Scientist: How does a binder cover exposed hydrophobic side chains while satisfying the acidic ones beside them? That is the problem at this site on an anti-sigma factor from Actinomycetes.

The target sequence is: MAWTRQDQPQQAGTTEPRPDVELRLPAESVYAAVVRTTAAGLAARLDFTIDDIEDLRIAMSEATALVIPTADPGSDVFCRFTFGPGAGLLTVEIEAETTDEPTLDPNGFAWQVLDTLAQDASARSGDGRFAIRFTVRSQLAPQMSGPDR

The starting minibinder is: LSPREKEREKRKVVAQLGRLTAAFEQAVADILNDDSLGGVEKAEAVAHARYKYGAAVRKFERMYEALSQ

In silico complex, binder last:
Amino acid sequence: MAWTRQDQPQQAGTTEPRPDVELRLPAESVYAAVVRTTAAGLAARLDFTIDDIEDLRIAMSEATALVIPTADPGSDVFCRFTFGPGAGLLTVEIEAETTDEPTLDPNGFAWQVLDTLAQDASARSGDGRFAIRFTVRSQLAPQMSGPDR
Amino acid sequence: LSPREKEREKRKVVAQLGRLTAAFEQAVADILNDDSLGGVEKAEAVAHARYKYGAAVRKFERMYEALSQ
Repeated sequence: MAWTRQDQPQQAGTTEPRPDVELRLPAESVYAAVVRTTAAGLAARLDFTIDDIEDLRIAMSEATALVIPTADPGSDVFCRFTFGPGAGLLTVEIEAETTDEPTLDPNGFAWQVLDTLAQDASARSGDGRFAIRFTVRSQLAPQMSGPDR
Repeated sequence: LSPREKEREKRKVVAQLGRLTAAFEQAVADILNDDSLGGVEKAEAVAHARYKYGAAVRKFERMYEALSQ
């Protein structure tokens, strides 16, 4: 099942490509640095500017801070990176297993920072999982930041 | 964009910045009221929040400047 044009949660897998890079880590905040470092390294290989990479590092910090604490004790977090769908784009998904049905506060500081620094930030909750997905774009594209699609 | 569309987008950017600023102020208040943190930990957390807030504000400023052209 594909994401809807309105970014509604999906009940089954996605029709999007498999991730280009996937990390599985213990759901502990101490491992967030591994995820951030990996994201920065991938972005550097995609010719993101230094400023774009710093925005990505901050977005990763906020996304991991929102997801990791929701995870069930002793569980894992999955972090997935997909290149594209267009030039200069890196899509990140961070997912935890959780029985607590976490509540995302759209007015909270972490979400506001993430939503500002990234594109298409969204969250899904259900079926024992909580995930945040977002895309970062190279600074070379500000002239194309109008309405998508 | 037409001039009218640019003005509408500028108002959205200003509104978004207002929400970010309110969220930042609340985050700082929450840090200072967190009895699980010592004074050094509070200072470091506030500085980190201010750094993130600054990055986001700079992005809004660029968006606003782009709409003024």

Colleague: The binder meets it with two helices. All structures and binding changes here are computed predictions, not measurements. Each design adds binder substitutions to the incumbent, the best so far, and is compared with it.

Scientist: What affinity change is expected for A23Y+K59R?

Colleague: A large decrease. Y23 keeps alanine's contact with target F109, reaches Q112 and hydrogen-bonds to N107, while R59 still touches target T116. But binder L20 loses target V113, so the ring may wedge helix 1 away.

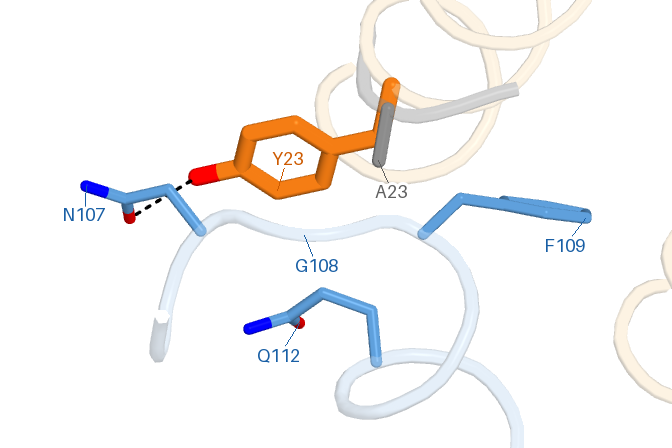
A23Y near target N107, F109 and Q112, with the old side chain gray, the new orange and the target blue. These views use one predicted model apiece and draw its polar contacts as dashes; the text follows the consensus of the predictions, so the two can differ.

Scientist: Would swapping the incumbent for L20R+A49W improve binding?

Colleague: No, a major predicted setback. L20 rests against target F109, Q112 and V113, whereas A49 only grazes F109. The variant has no reliable placement, perhaps because a charge enters a largely nonpolar patch.

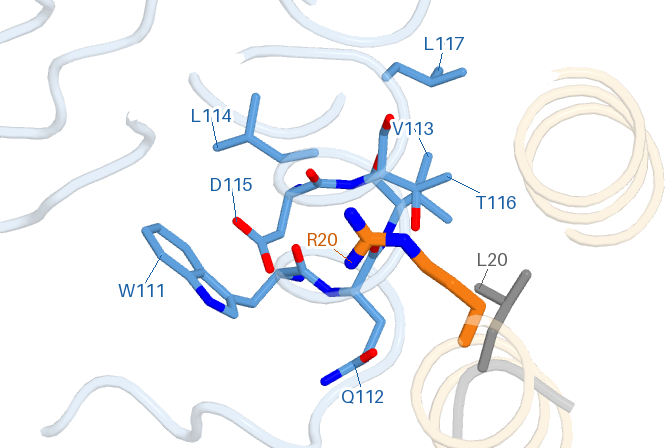
L20R, overlaid on the earlier pose, near target Q112, V113 and T116.

Scientist: Would L20Y+F24W help or hurt?

Colleague: Hurt badly, the prediction says. Both original residues touch target F109, and larger rings may not fit there, though no dependable complex emerges to show it.

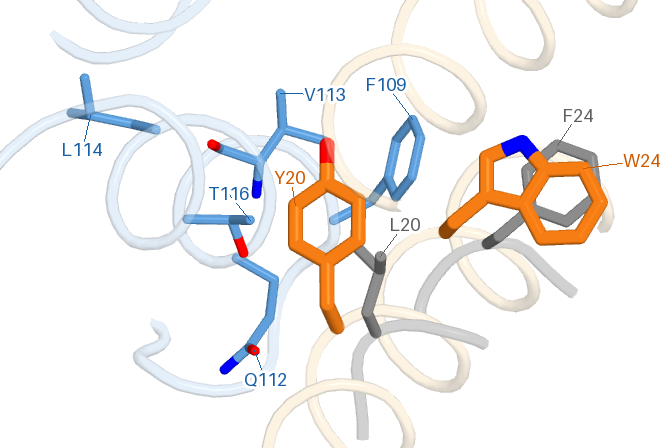
L20Y+F24W, overlaid on the earlier pose, near target F109, Q112 and V113.

Scientist: Is it correct that L20K+K52E outperforms the incumbent?

Colleague: No, it is predicted to fall far short, and its binding mode is uncertain. K52 forms a salt bridge with target E62, which glutamate would probably repel, and position 20 again takes a charge.

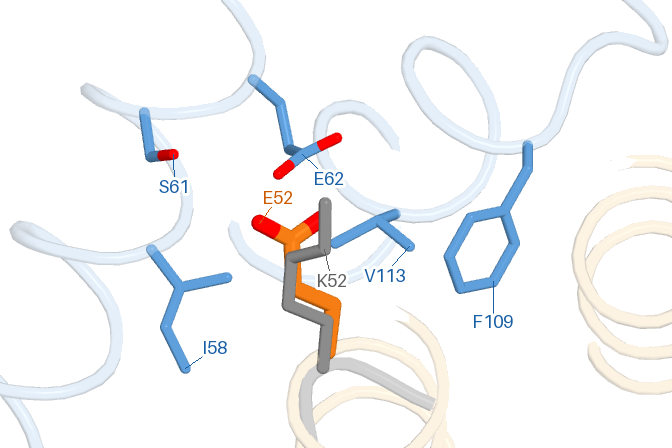
K52E, overlaid on the earlier pose, near target I58, E62 and F109.

Scientist: How would you characterise L20I+F60L?

Colleague: Severely impaired binding, as modelled, with no settled placement. Isoleucine branches nearer the backbone than leucine and may fit target F109 and V113 poorly. However, F60, against target T116, changes too.

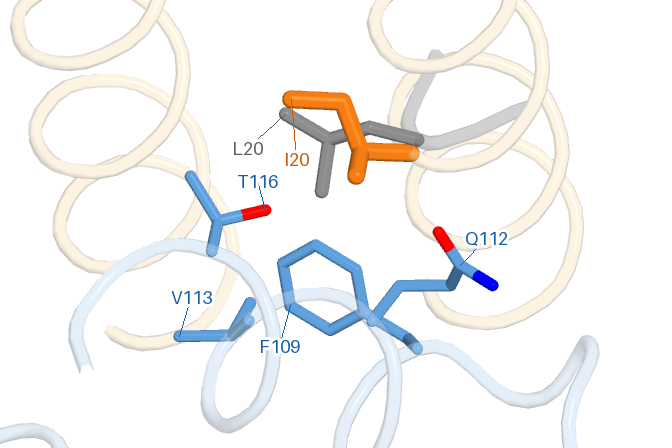
L20I, overlaid on the earlier pose, near target F109, Q112 and V113.

Scientist: What should R19S+Y53F do to affinity?

Colleague: An increase is predicted, making this the incumbent. R19 hardly reaches target Q112, whereas S19 and the binder's L20 backbone both hydrogen-bond to it, although L20 loses target V113. F53 stays against target F109 without tyrosine's hydroxyl, which may suit a nonpolar neighbour. Either substitution could be responsible.

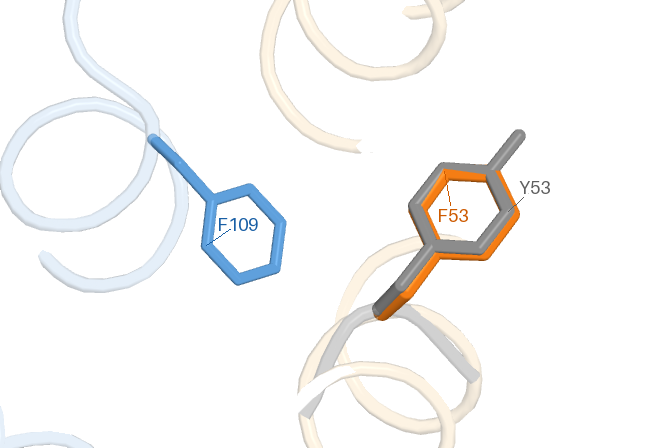
Y53F beside target F109.

Scientist: Would moving to K52L+F60L be an improvement?

Colleague: Yes, a predicted improvement, and it becomes the incumbent. L52 gives up the salt bridge and target I58 but still touches E62 and F109, while L60 keeps target T116. Binder Q16 gains a hydrogen bond to T116, L20 regains target V113, and A23 reaches target Q112. The hydrogen bonds to Q112 go, as does binder Y51's packing against target E54. Smaller side chains may let the helices settle differently.

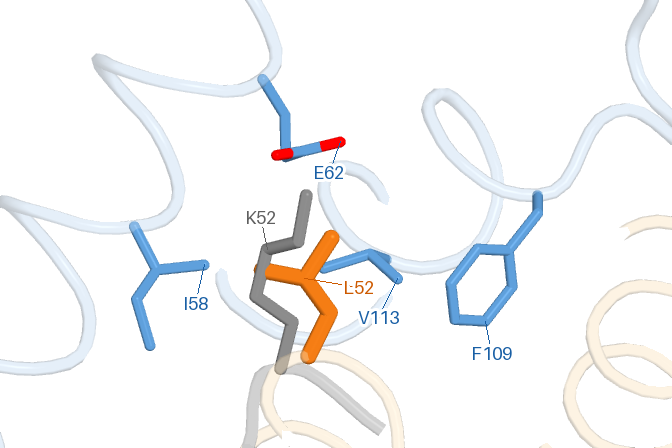
K52L among target I58, E62, F109 and V113.

Scientist: Does L52K+K59M help or hurt the interaction?

Colleague: It is expected to hurt greatly, leaving no trustworthy complex. The incumbent's K59 pairs with target D55, lies against T116 and L117, and hydrogen-bonds to the L117 backbone. Methionine can supply neither polar interaction, a plausible cause.

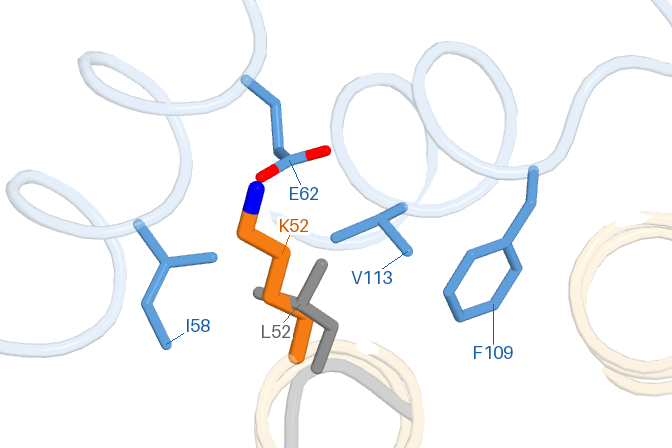
L52K, overlaid on the earlier pose, near target I58, E62 and F109.

Scientist: Does A23W+M63H outperform the incumbent?

Colleague: No, its computed binding is far weaker. W23 keeps target Q112 but loses F109, and H63 loses methionine's faint touch on target T116. Binder L20 parts from target F109 and V113, again suggesting that bulk at 23 disturbs its neighbour.

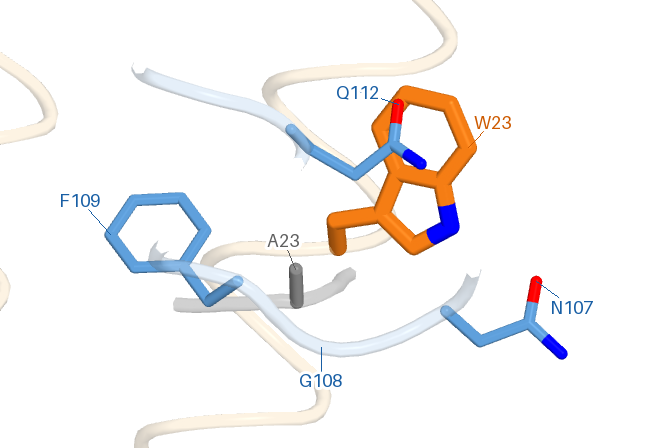
A23W near target N107, F109 and Q112.

Scientist: Characterise the outcome of L52K+G54E.

Colleague: Predicted binding is essentially unchanged, so the incumbent stays. K52 restores the salt bridge to target E62 and reaches I58 and V113, but binder L20 loses target F109. Position 54 makes no lasting contact either way. Lysine thus seems tolerable at 52, which points to K59M in the earlier pairing.

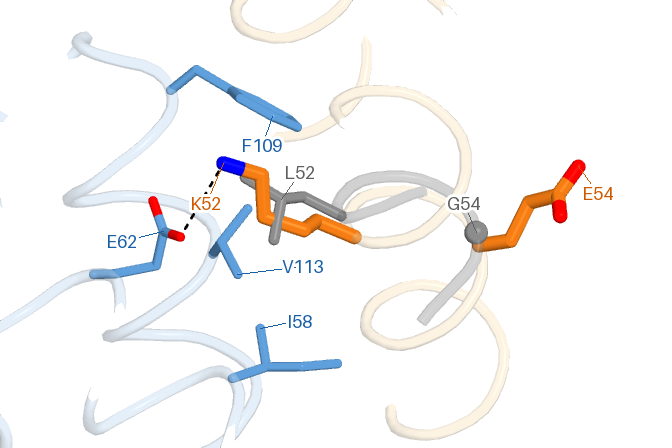
L52K+G54E with target I58, E62, F109 and V113.

Scientist: What is the expected affinity change for A55R+R58K?

Colleague: None to speak of, and neither is kept. Unlike alanine, R55 forms salt bridges with target D51 and D55, while K58 loses a marginal contact with target E54. Target I58 trades binder Y51 for L52, which leaves target E62. The cost of stripping water from the charges may offset the new bridges.

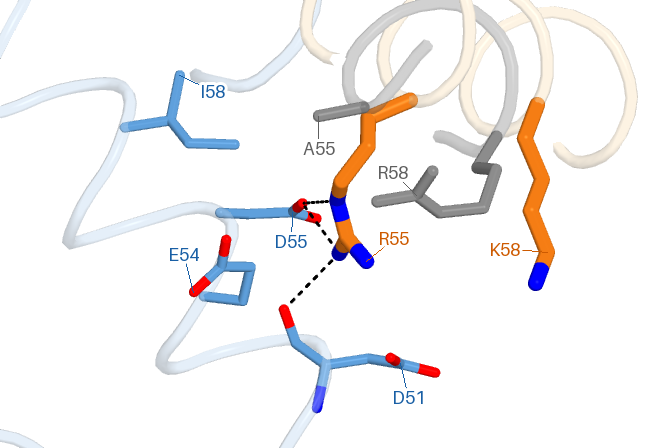
A55R+R58K with target D51, E54, D55 and I58.

Scientist: Would L1M+K59M improve on the incumbent?

Colleague: No, the prediction is a large setback without a credible placement. Binder L1 sits in a loop with no stable target contact, so losing K59's bonds to target D55 and L117 is the likelier cause.

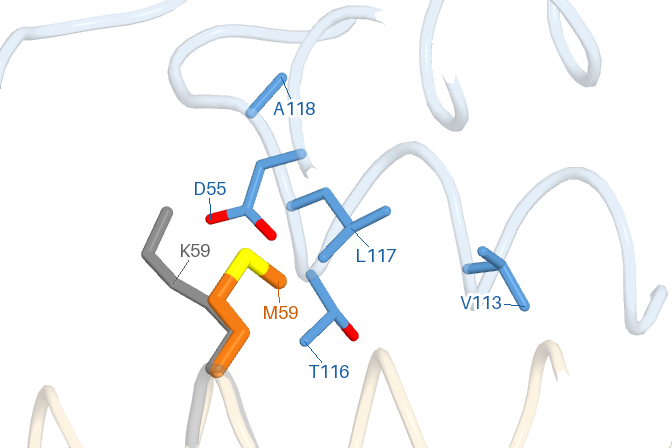
K59M, overlaid on the earlier pose, near target D55, T116 and L117.

Scientist: Would S19H+A23F help or hurt?

Colleague: Hurt, as modelled. H19 loses serine's slight touch on target Q112, and F23 exchanges target F109 for N107. Binder R62 gains a hydrogen bond to target Q139, but L20 loses target F109 and V113, consistent with crowding by a ring at 23.

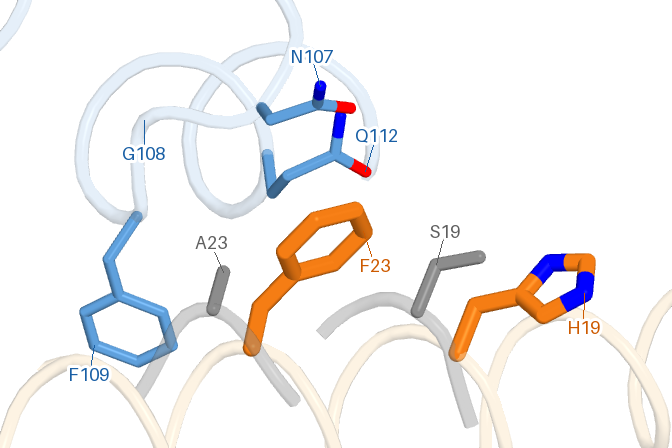
S19H+A23F near target N107, F109 and Q112.

Scientist: Is it fair to say A23S+K59E outperforms the incumbent?

Colleague: No, it is predicted to underperform heavily and cannot be placed with confidence. Glutamate at 59 would probably repel target D55, while serine brings a hydroxyl near target F109. Their effects can't be separated.

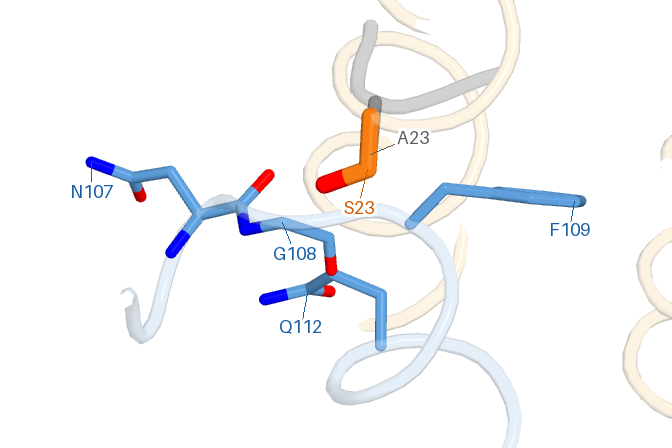
A23S, overlaid on the earlier pose, near target N107, F109 and Q112.

Scientist: How would you describe binding with F53Y+R62E?

Colleague: Greatly impaired in the prediction, with the binder repositioned. E62 on the binder loses arginine's contact with target D51 and salt bridge to D55, plausibly through repulsion. Y53 leaves target F109 and only skims S61, and binder K59 loses its hydrogen bond to target L117.

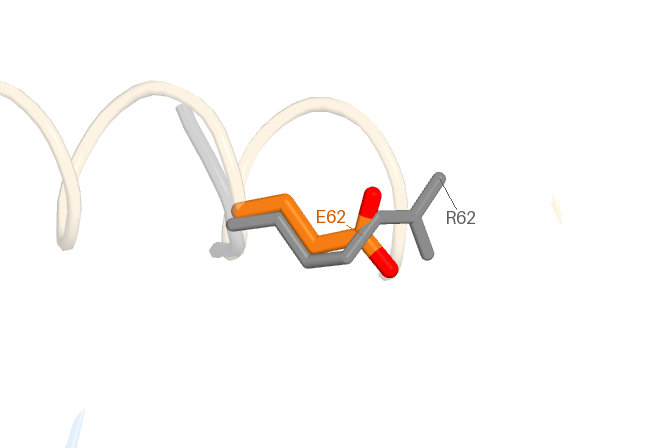
R62E, with the old binder overlaid on the new pose.

Scientist: What change in affinity do you expect from F53Q+K59M?

Colleague: A large computed decrease, with no clear binding mode. Glutamine replaces the ring that lies against target F109 with a polar amide, and methionine again removes the charge that pairs with target D55. Every design containing K59M fares this poorly, so the result says little about position 53 by itself.

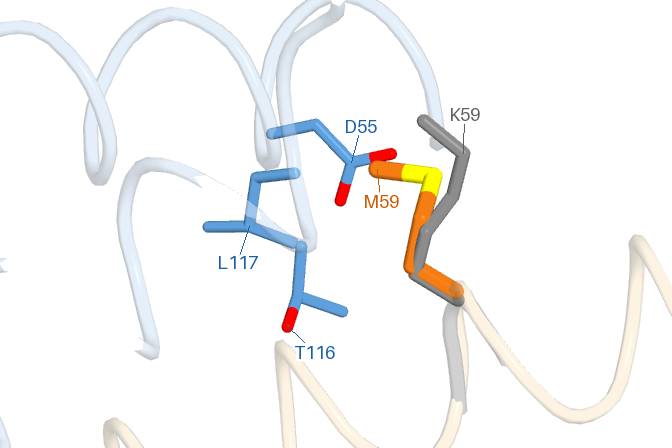
K59M, overlaid on the earlier pose, near target D55, T116 and L117.

Scientist: Would replacing the incumbent with L1F+A56S improve binding?

Colleague: No, a severe setback is predicted. Position 1 stays out of contact, but S56 loses alanine's hold on target T116. The binder shifts, breaking the hydrogen bonds from its Q16 and K59 to target T116 and L117. The space around position 56 may be too snug or too nonpolar for a hydroxyl.

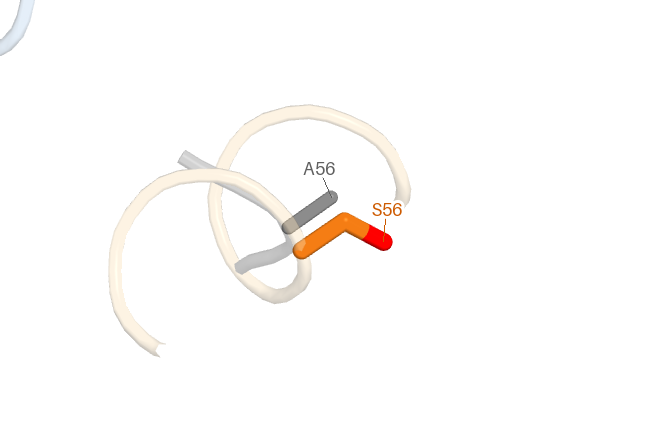
A56S, with the old binder overlaid on the new pose.

Scientist: Would L52P+K59E help or hurt the interaction?

Colleague: Hurt greatly, according to the prediction, which yields no convincing complex. L52 touches target E62 and F109 from within helix 2, where proline, lacking a backbone amide hydrogen, could distort the helix. Glutamate at 59 also reverses the charge facing target D55. Either could explain the loss.

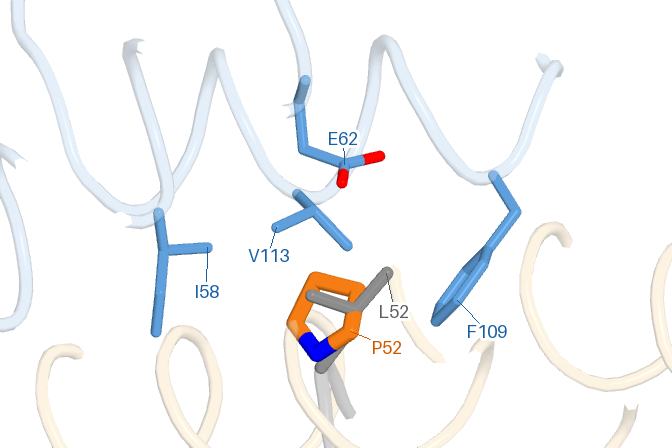
L52P, overlaid on the earlier pose, near target I58, E62 and F109.

Scientist: Which design ranks highest overall?

Colleague: The one carrying R19S+K52L+Y53F+F60L. It is predicted to bind far better than the starting minibinder, and its interface is modelled with confidence.

Its sequence is: LSPREKEREKRKVVAQLGSLTAAFEQAVADILNDDSLGGVEKAEAVAHARYLFGAAVRKLERMYEALSQ

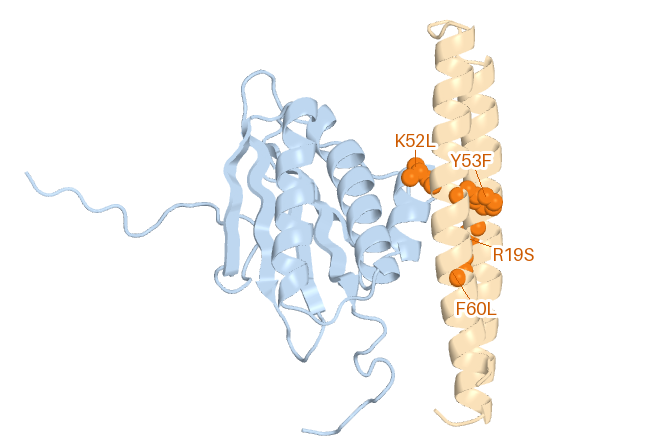
The whole final complex, with the target pale blue, the binder pale orange and the side chains that differ from the start as orange spheres.

Scientist: So what does this target want from a binder?

Colleague: The predictions favor a nonpolar cover over target F109, built from binder L20, A23, F24 and A27 on helix 1 and L52 and F53 on helix 2. Leucine looks best suited to 20, where it also reaches target V113, and a small alanine at 23 seems to leave it room. Position 52 appears to accept either leucine or lysine.

Around target T116, they favor alanine at binder position 56, leucine at 60 and a hydrogen bond from Q16. At the acidic edge, binder K59 and R62 pair with target D55, and binder Y51 hydrogen-bonds to target E54. The design with extra salt bridges from binder position 55 shows no predicted gain.

Because the substitutions come in pairs, these individual preferences are inferences. With that caution, the predictions argue against charge, rings or branching near the backbone at binder position 20, aromatic bulk at 23, glutamate or proline at 52, a hydroxyl at 56, replacing the lysine at 59, and an acid at 62.